The starting design is an 83-residue helical minibinder that lays its first two helices against a tetratricopeptide repeat protein.

Target sequence: MNKICFLLICLFSANQAMSQTNPFLSQQPPQVNGAVNIVTSNLEENSGDAYFADAEKKERHGDLNDAITLFGKAAFEYNSSKKFSQYGSALLRLANAHYLMAHYAEAEQVTLNVALKNYAKIGSKTGQMESYSQLGKIYLAADKLTQSLWFYTQQGILAKQVGDNNAYIDSILGMAQVKTKKKEYTLALKDLNRAELLAKSSNMARFKNQIREAKAQIPAKAMAKKQLVKQ

Starting binder sequence: MSESIDEVIEELDEKSEEFFKLVEQTLKVNGVIDEVIESAEEFFSQLLDEAFEESDVPDSTKASIRKIFKALFAEFIKELKKQ

Folding the sequences together gives this model.
């Protein structure tokens, strides 16, 4: 029982934590051309887009360390220029590069503590749902299945509220992946069948292959048992 | 081989702390939203069920433990709403 009281005390203490700055905000790109009064502002405004395009090129070639650096520089320039939608995009790409390198703690930090907060502050529901989906993927790969399922669930709640069928079906597929990894095959198949029905009724062919591949990961013995119970 | 009462409570304390942190982080970002709170109640109920799975704890003791931990969750939500 003393541990239960400790939980309440910790909750009060945690609310006083200061927000941490993004580490990339302390790393300033080359920027001291501002003494020239003509097109300097144009160069500074385009620096984010240039870094972003270069980062995308590195990402496509599998140069993920370079992509991380360049997406970080793009994020810094977008934030400095108050381009908060593009700031969020650069942060999610930065986090995805960390995720692909199995840097799950870094991917989590950027997505949960920076990108999601940015999208919430600017009212971007699409950005919030993309952040929830990314957190679901990060935690699934990190074998943190409760956290993964939680964020996919939050994606689904928000997707239903705004009528985004793509994000909603995506959230169901994420939850099914978690349940498959937990070996909860009956529940995973229920989700996959529901996603298939929704995708068909919405004329969304893009999920067809993803659903088929997800069902293929369920053992044939579990498929037969589910068929009998469904009767 | 079954978990004792003390082992179940230890597991619940650890998992509750982790889960309450997730809920707090989500509500800090989005504000207090009824659908998020409802999903958190469902998740916490499943967490309790999983902790009792393979235990030999009597059903009356399980009910008492559920009551205590659900009251902790309700107080946690109440305190978050004050912010």
């Amino acid at each position: 029982m003393n541990k239960i009281c400790f939980l309440l005390i910790c909750l009060f203490s945690a609310n006083q934590a200061m927000s941490q700055t993004n580490p990339f905000l302390s790393q300033q790109p080359p920027q001291v051309n501002g003494a020239v009064n003509i097109v300097t502002s144009n160069l500074e405004e385009n620096s984010g887009d240039a870094y972003f395009a270069d980062a995308e090129k590195k990402e496509r070639h599998g140069d993920l360390n370079d992509a991380i650096t360049l997406f970080g520089k793009a994020a810094f320039e977008y934030n400095s220029s108050k381009k908060f939608s593009q700031y969020g995009s650069a942060l999610l790409r930065l986090a995805n590069a960390h995720y692909l390198m199995a840097h799950y703690a870094e991917a989590e930090q950027v997505t949960l503590n920076v990108a999601l907060k940015n999208y919430a502050k600017i009212g971007s529901k699409t950005g919030q749902m993309e952040s929830y989906s990314q957190l679901g993927k990060i935690y699934l790969a990190a074998d943190k299945l409760t956290q993964s399922l939680w964020f996919y669930t939050q994606q689904g709640i928000l997707a239903k509220q705004v009528g985004d069928n793509n994000a909603y079906i995506d959230s169901i597929l994420g939850m099914a992946q978690v349940k498959t990894k937990k070996k909860e095959y009956t529940l995973a198949l229920k989700d996959l069948n529901r996603a298939e029905l929704l995708a068909k009724s919405s004329n969304m062919a893009r999920f067809k292959n993803q659903i088929r591949e997800a069902k293929a990961q369920i053992p044939a013995k579990a498929m037969a048992k589910k068929q009998l119970v469904k009767q | 081989m079954s978990e004792s009462i003390d082992e179940v409570i230890e597991e619940l304390d650890e998992k509750s702390e982790e889960f309450f942190k997730l809920v707090e982080q989500t509500l800090k970002v989005n504000g207090v939203i009824d659908e998020v709170i409802e999903s958190a109640e469902e998740f916490f109920s499943q967490l309790l069920d999983e902790a009792f799975e393979e235990s030999d704890v009597p059903d009356s003791t399980k009910a008492s433990i559920r009551k205590i931990f659900k009251a902790l969750f309700a107080e946690f939500i109440k305190e978050l709403k004050k912010q």

The interface centres on the target's Trp150, which is surrounded by Phe19, Leu22, Val23 and Thr26 from binder helix 1 and by Val36, Ala40 and Phe43 from helix 2. Around this core, binder Asn30 and Ser39 hydrogen-bond to target Tyr132 and Gln154, respectively. Binder Glu35 rests against target Ile157, and binder Glu50 forms a salt bridge with target Lys182. All structures and outcomes here are a model's predictions, plausible but untested by experiment.

The first design combines Glu41Arg and Phe43Val in helix 2 with Ile68Glu in helix 3. Predicted affinity is higher than at the start. Positions 41 and 68 have no steady target contact before or after. Phe43 reaches target Leu149, Trp150 and Thr153, whereas the smaller valine touches only Leu149. Elsewhere, binder Phe19 gains target Thr146, binder Gln25 meets target Leu112, and binder Gln46 hydrogen-bonds to target Lys182, although binder Val29 leaves target Leu116. Removing bulk may let the helices settle, but no single substitution can take the credit. All three are carried forward.

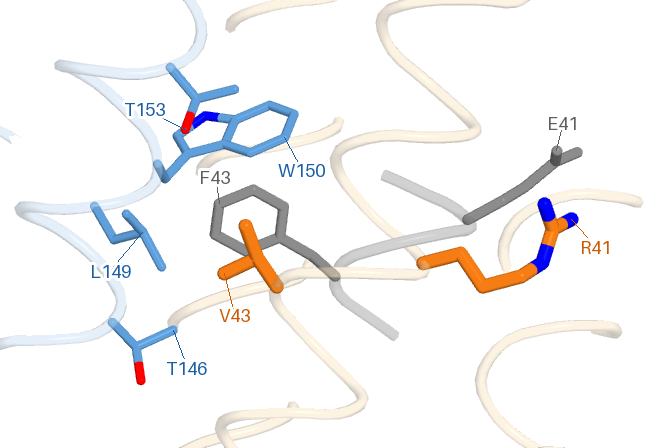
Phe43Val and Glu41Arg with target Thr146, Leu149, Trp150 and Thr153, showing old side chains in gray, new ones in orange and target residues in blue. These views use one predicted model apiece and draw its polar contacts as dashes; the text goes by what most predictions agree on, which may be fewer bonds.

Next, Val23Ile in helix 1 is paired with Glu50Gln in helix 2. The modelled interaction gets much weaker than in the best design so far. Isoleucine still lies against target Trp150, and binder Val29 regains target Leu116. However, the uncharged glutamine gives up the salt bridge to target Lys182, and binder Gln46 loses its hydrogen bond to the same lysine. Losing both links is a plausible cause, though crowding by isoleucine may contribute.

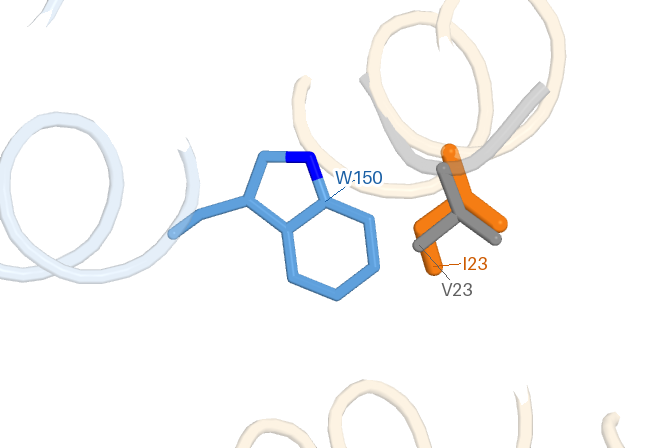
Val23Ile beside target Trp150, with the old binder laid onto the new pose.

Gln46Asp, alone in helix 2, is predicted to be neutral. A salt bridge replaces the hydrogen bond to target Lys182, but the new negative charge also sits near target Glu184. Attraction and repulsion may roughly cancel, and the best design so far keeps Gln46.

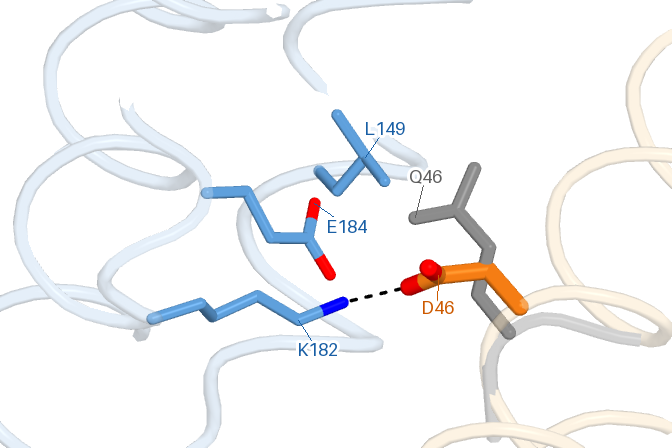
Gln46Asp with target Leu149, Lys182 and Glu184.

Val23Ala, Asn30His and Glu50Asp together are predicted to be severely damaging. The binder cannot be placed reliably, so its new contacts are unknown. Alanine offers less surface to target Trp150, histidine alters the hydrogen-bond partner of target Tyr132, and aspartate shortens the reach toward target Lys182. This design cannot separate those effects.

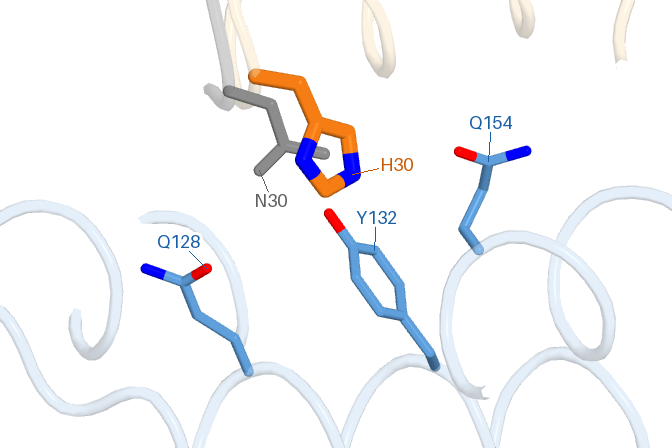
Asn30His laid onto the earlier pose, near target Gln128, Tyr132 and Gln154.

With Glu35Met in helix 2, predicted affinity is far lower. Glutamate lies against target Ile157, so a hydrophobic methionine might seem a natural fit, yet no dependable binding mode emerges. The packing contact does not explain this. The carboxylate may matter for the helix or for longer-range electrostatics.

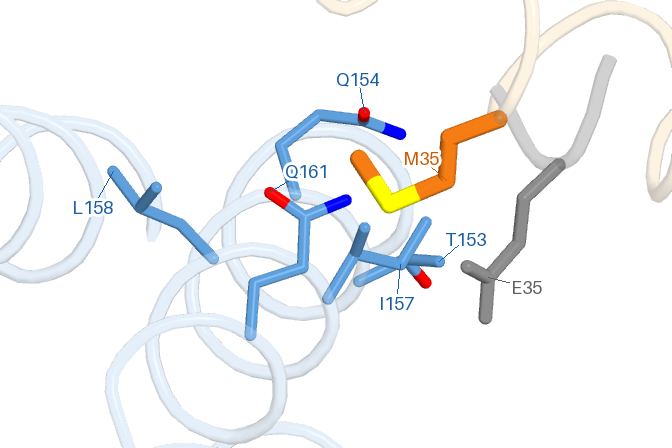
Glu35Met laid onto the earlier pose, near target Thr153, Ile157 and Gln161.

Ala40Ile, also in helix 2, is predicted to be strongly deleterious. Isoleucine touches target Trp150 as alanine does, but the binder shifts. In helix 1, Val29 and Asn30 gain contacts while Phe19 loses target Thr146. In helix 2, Val36 comes off target Trp150 and Val43 off target Leu149. The larger side chain probably acts as a wedge where the helix needs to approach closely.

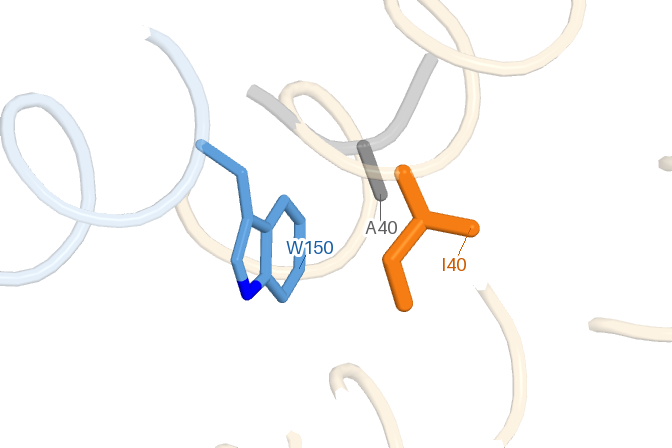
Ala40Ile and target Trp150, with the old binder laid onto the new pose.

Another design puts an aromatic ring on each interface helix through Leu22Phe and Glu35Phe. The modelled interaction gets far weaker, and the binder's placement becomes uncertain. Leu22 sits against target Gln147 and Phe151, where a ring may be too bulky. However, replacing Glu35 with methionine is damaging by itself, so that position could also account for the result.

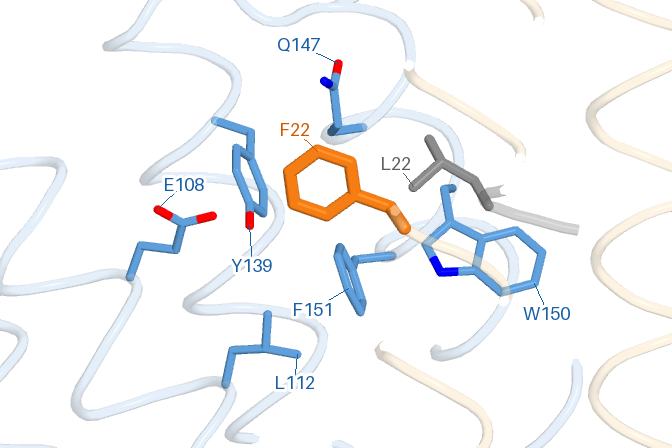
Leu22Phe among target Leu112, Tyr139, Gln147, Trp150 and Phe151.

Ala40Glu introduces a charge into helix 2, and predicted affinity drops sharply. Alanine's contact with target Trp150 gives way to a hydrogen bond with target Gln154, and the binder adopts a different pose. As with isoleucine, the likely problem is lack of room, here compounded by the cost of burying a carboxylate.

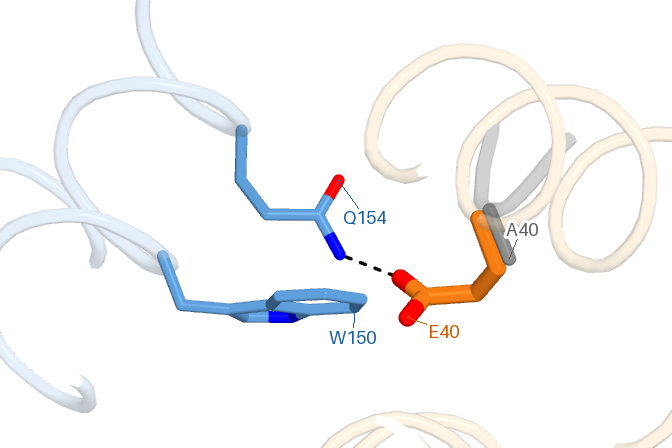
Ala40Glu with target Trp150 and Gln154, the old binder superimposed on the new pose.

Leu22Val shortens a hydrophobic side chain in helix 1 and is predicted to be advantageous. Valine keeps target Gln147 and Phe151 and adds Trp150, which leucine no longer contacts in the best design so far. Binder Glu18 gains a salt bridge to target Lys144 and binder Val29 returns to target Leu116, while the hydrogen bond from binder Gln46 to target Lys182 is lost. A compact side chain seems to let helix 1 seat more closely. Val22 is carried forward.

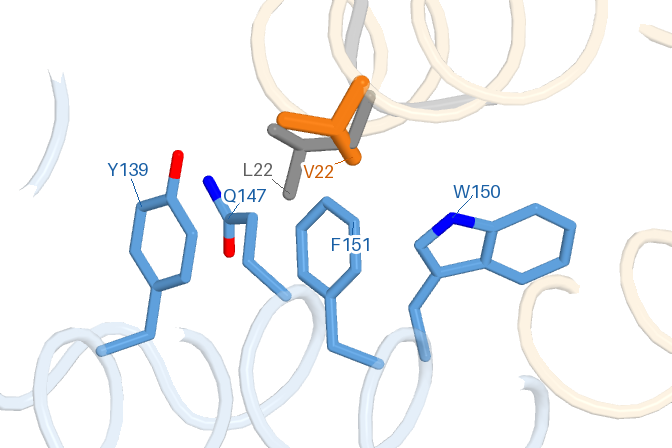
Leu22Val with target Tyr139, Gln147, Trp150 and Phe151, the old binder superimposed on the new pose.

Building on this, Val22Thr, Glu35Thr and Glu50Arg are predicted to be highly damaging, leaving no trustworthy pose. Each has a possible cost. Threonine at 22 brings a hydroxyl to the site facing target Trp150 and Phe151, threonine at 35 removes the glutamate beside target Ile157, and arginine puts a positive charge where an acid pairs with target Lys182.

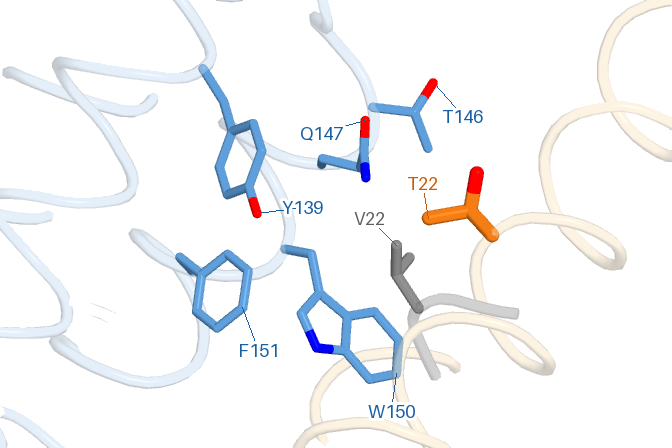
Val22Thr among target Tyr139, Thr146, Gln147, Trp150 and Phe151.

When Glu17Ala in helix 1 accompanies Glu50Asp, the modelled interaction gets stronger. Glu17 only grazes target Leu7 and Leu11, and alanine makes no lasting contact. Asp50 preserves the salt bridge to target Lys182. It lies near the like-charged target Glu184, but binder Glu53 no longer does. Either substitution could supply the gain, and both are kept. This also suggests that Val23Ala or Asn30His is the problem in the earlier design containing Asp50.

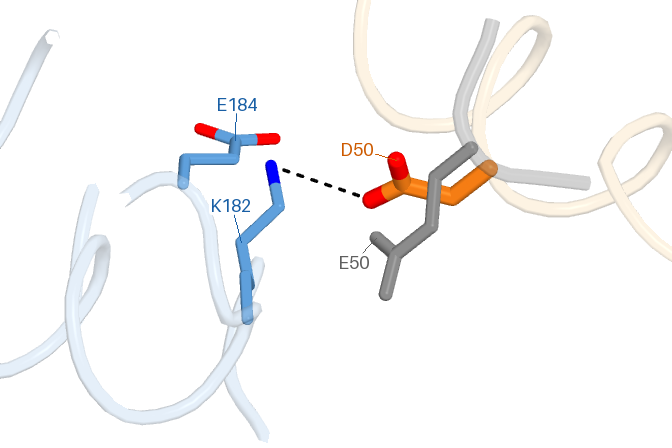
Glu50Asp beside target Lys182 and Glu184.

Glu18Ile and Gln46Met exchange two polar side chains for hydrophobic ones. Predicted affinity is much lower. Isoleucine forfeits the salt bridge to target Lys144 and finds no steady partner. Gln46, which again hydrogen-bonds to target Lys182 in the best design so far, becomes a methionine leaning on target Leu149. The binder shifts, bringing its Val43 onto target Trp150. The added packing apparently cannot replace the two links to lysines.

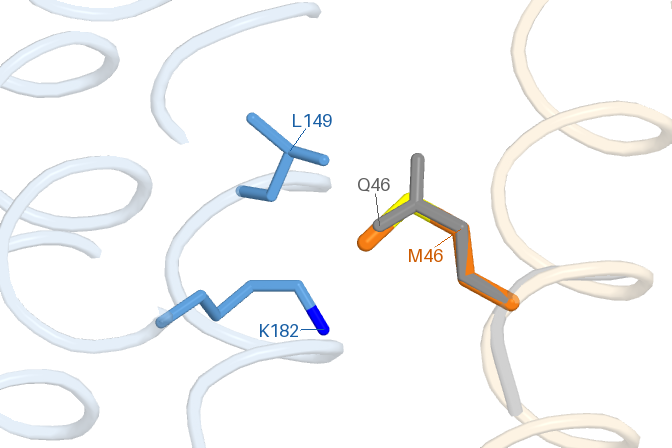
Gln46Met with target Leu149 and Lys182, the old binder laid onto the new pose.

The pair Thr26Ile and Ala40Gly is predicted to be very deleterious. Isoleucine still touches target Tyr132 and Trp150 and trades Gln154 for Phe151, but it cannot make threonine's hydrogen bond to Trp150. Glycine hardly reaches that tryptophan and may also loosen helix 2. As the pose moves, binder Val43 gains target Trp150 and binder Val29 loses target Leu116. Either substitution, or both, could be responsible.

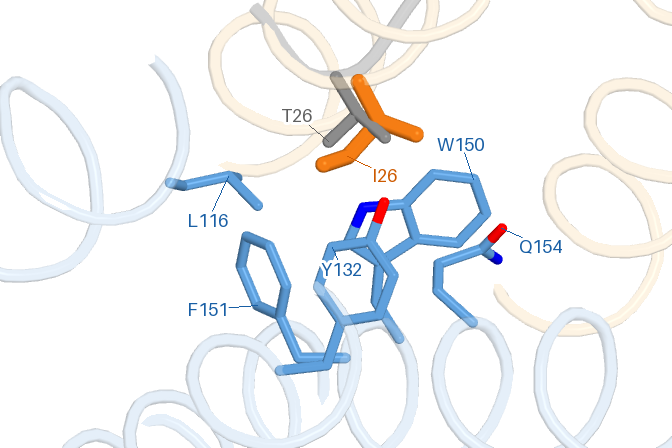
Thr26Ile with target Tyr132, Trp150, Phe151 and Gln154, the old binder laid onto the new pose.

With Asn30Tyr, Gln46Arg and Asp50Pro, the modelled interaction gets far weaker, and no clear arrangement is found. Tyrosine is much larger than the asparagine that bonds to target Tyr132, and arginine may repel target Lys182. Proline removes the acid that pairs with this lysine and tends to disrupt helices. Their separate contributions are unknown.

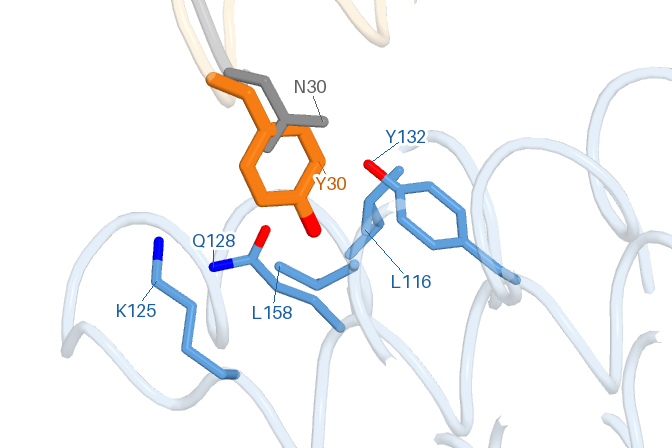
Asn30Tyr laid onto the earlier pose, near target Leu116, Gln128 and Tyr132.

Val22Glu and Val29Glu, both in helix 1, are predicted to be severely deleterious. The model cannot settle on a pose. Val22 normally meets target Gln147, Trp150 and Phe151, while Val29 covers target Leu116 and Ala120. These largely nonpolar surfaces probably offer little to compensate for stripping water from a glutamate.

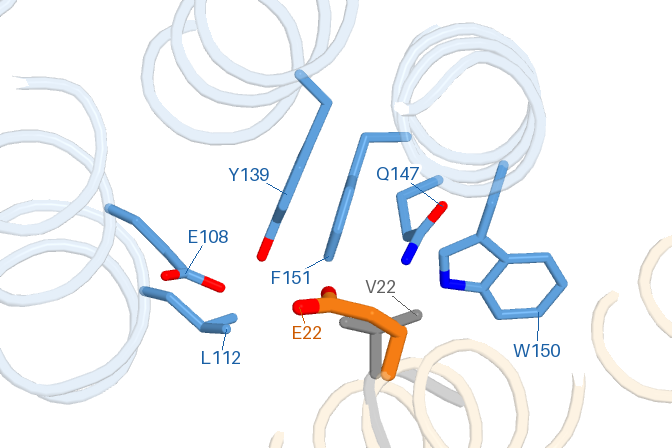
Val22Glu laid onto the earlier pose, near target Glu108, Gln147, Trp150 and Phe151.

For Glu35Arg with Gln46Asp, predicted affinity is far lower, and the binder's position is unresolved. The original residues contact target Ile157 and Lys182, respectively. Because Gln46Asp alone is predicted to be neutral in an earlier background, suspicion falls on the charge reversal at 35, in line with the other replacements of that glutamate.

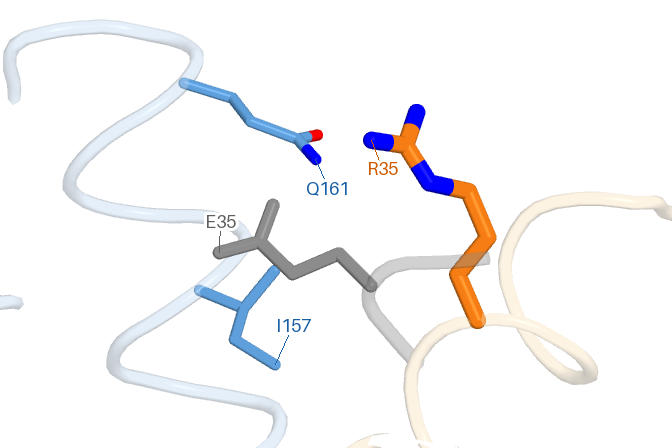
Glu35Arg laid onto the earlier pose, beside target Ile157 and Gln161.

Leu72Val in helix 3 is predicted to be tolerated, with essentially no change. Leucine has no persistent target contact, while valine touches target Leu8, outside the main site. That contact appears to add little, and Leu72 stays.

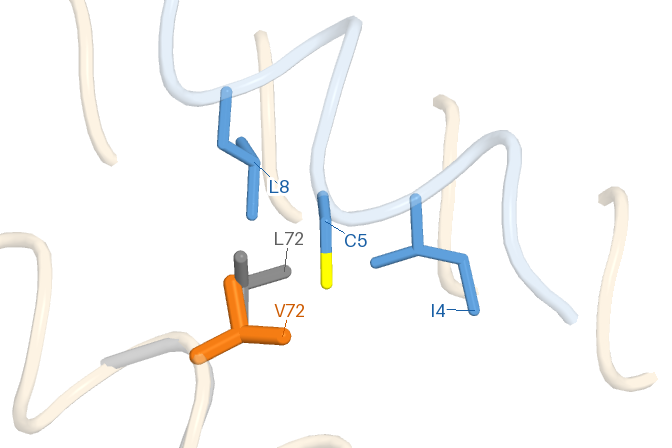
Leu72Val with target Ile4, Cys5 and Leu8, the old binder laid onto the new pose.

The best design overall carries Glu17Ala, Leu22Val, Glu41Arg, Phe43Val, Glu50Asp and Ile68Glu. Its predicted affinity is far higher than that of the start, and its interface is modelled with confidence.

Final binder sequence: MSESIDEVIEELDEKSAEFFKVVEQTLKVNGVIDEVIESAREVFSQLLDDAFEESDVPDSTKASIRKEFKALFAEFIKELKKQ

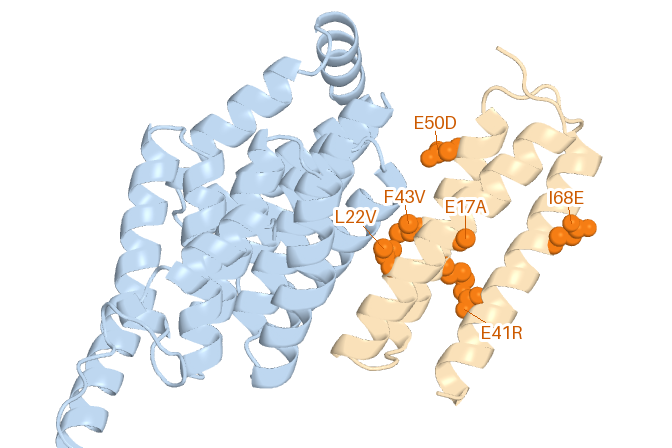
The final complex, with the target in pale blue, the binder in pale orange and side chains that differ from the start as orange spheres.

Against this target, the predictions favor a binder that encloses Trp150 with Phe19 and a set of compact side chains: valines at 22, 23 and 36, a hydrogen-bonding threonine at 26 and alanine at 40. Binder Val29 and Val43 extend the nonpolar surface to target Leu116 and Leu149. The clearest evidence on size comes from single substitutions, with valine preferred to leucine at 22, and alanine to isoleucine or glutamate at 40.

Around that core, the favored pattern is polar, although the evidence comes mostly from combined substitutions: Glu18 for target Lys144, Asn30 for target Tyr132, and an acid at 50, supported by glutamine or aspartate at 46, for target Lys182. Binder Glu35 is worth retaining, since every design that replaces it has much lower predicted affinity, even though its contact does not reveal why. The predictions argue against bulk at 40, charge on the hydrophobic face, and hydrophobic or positive residues in place of the partners of the target's lysines.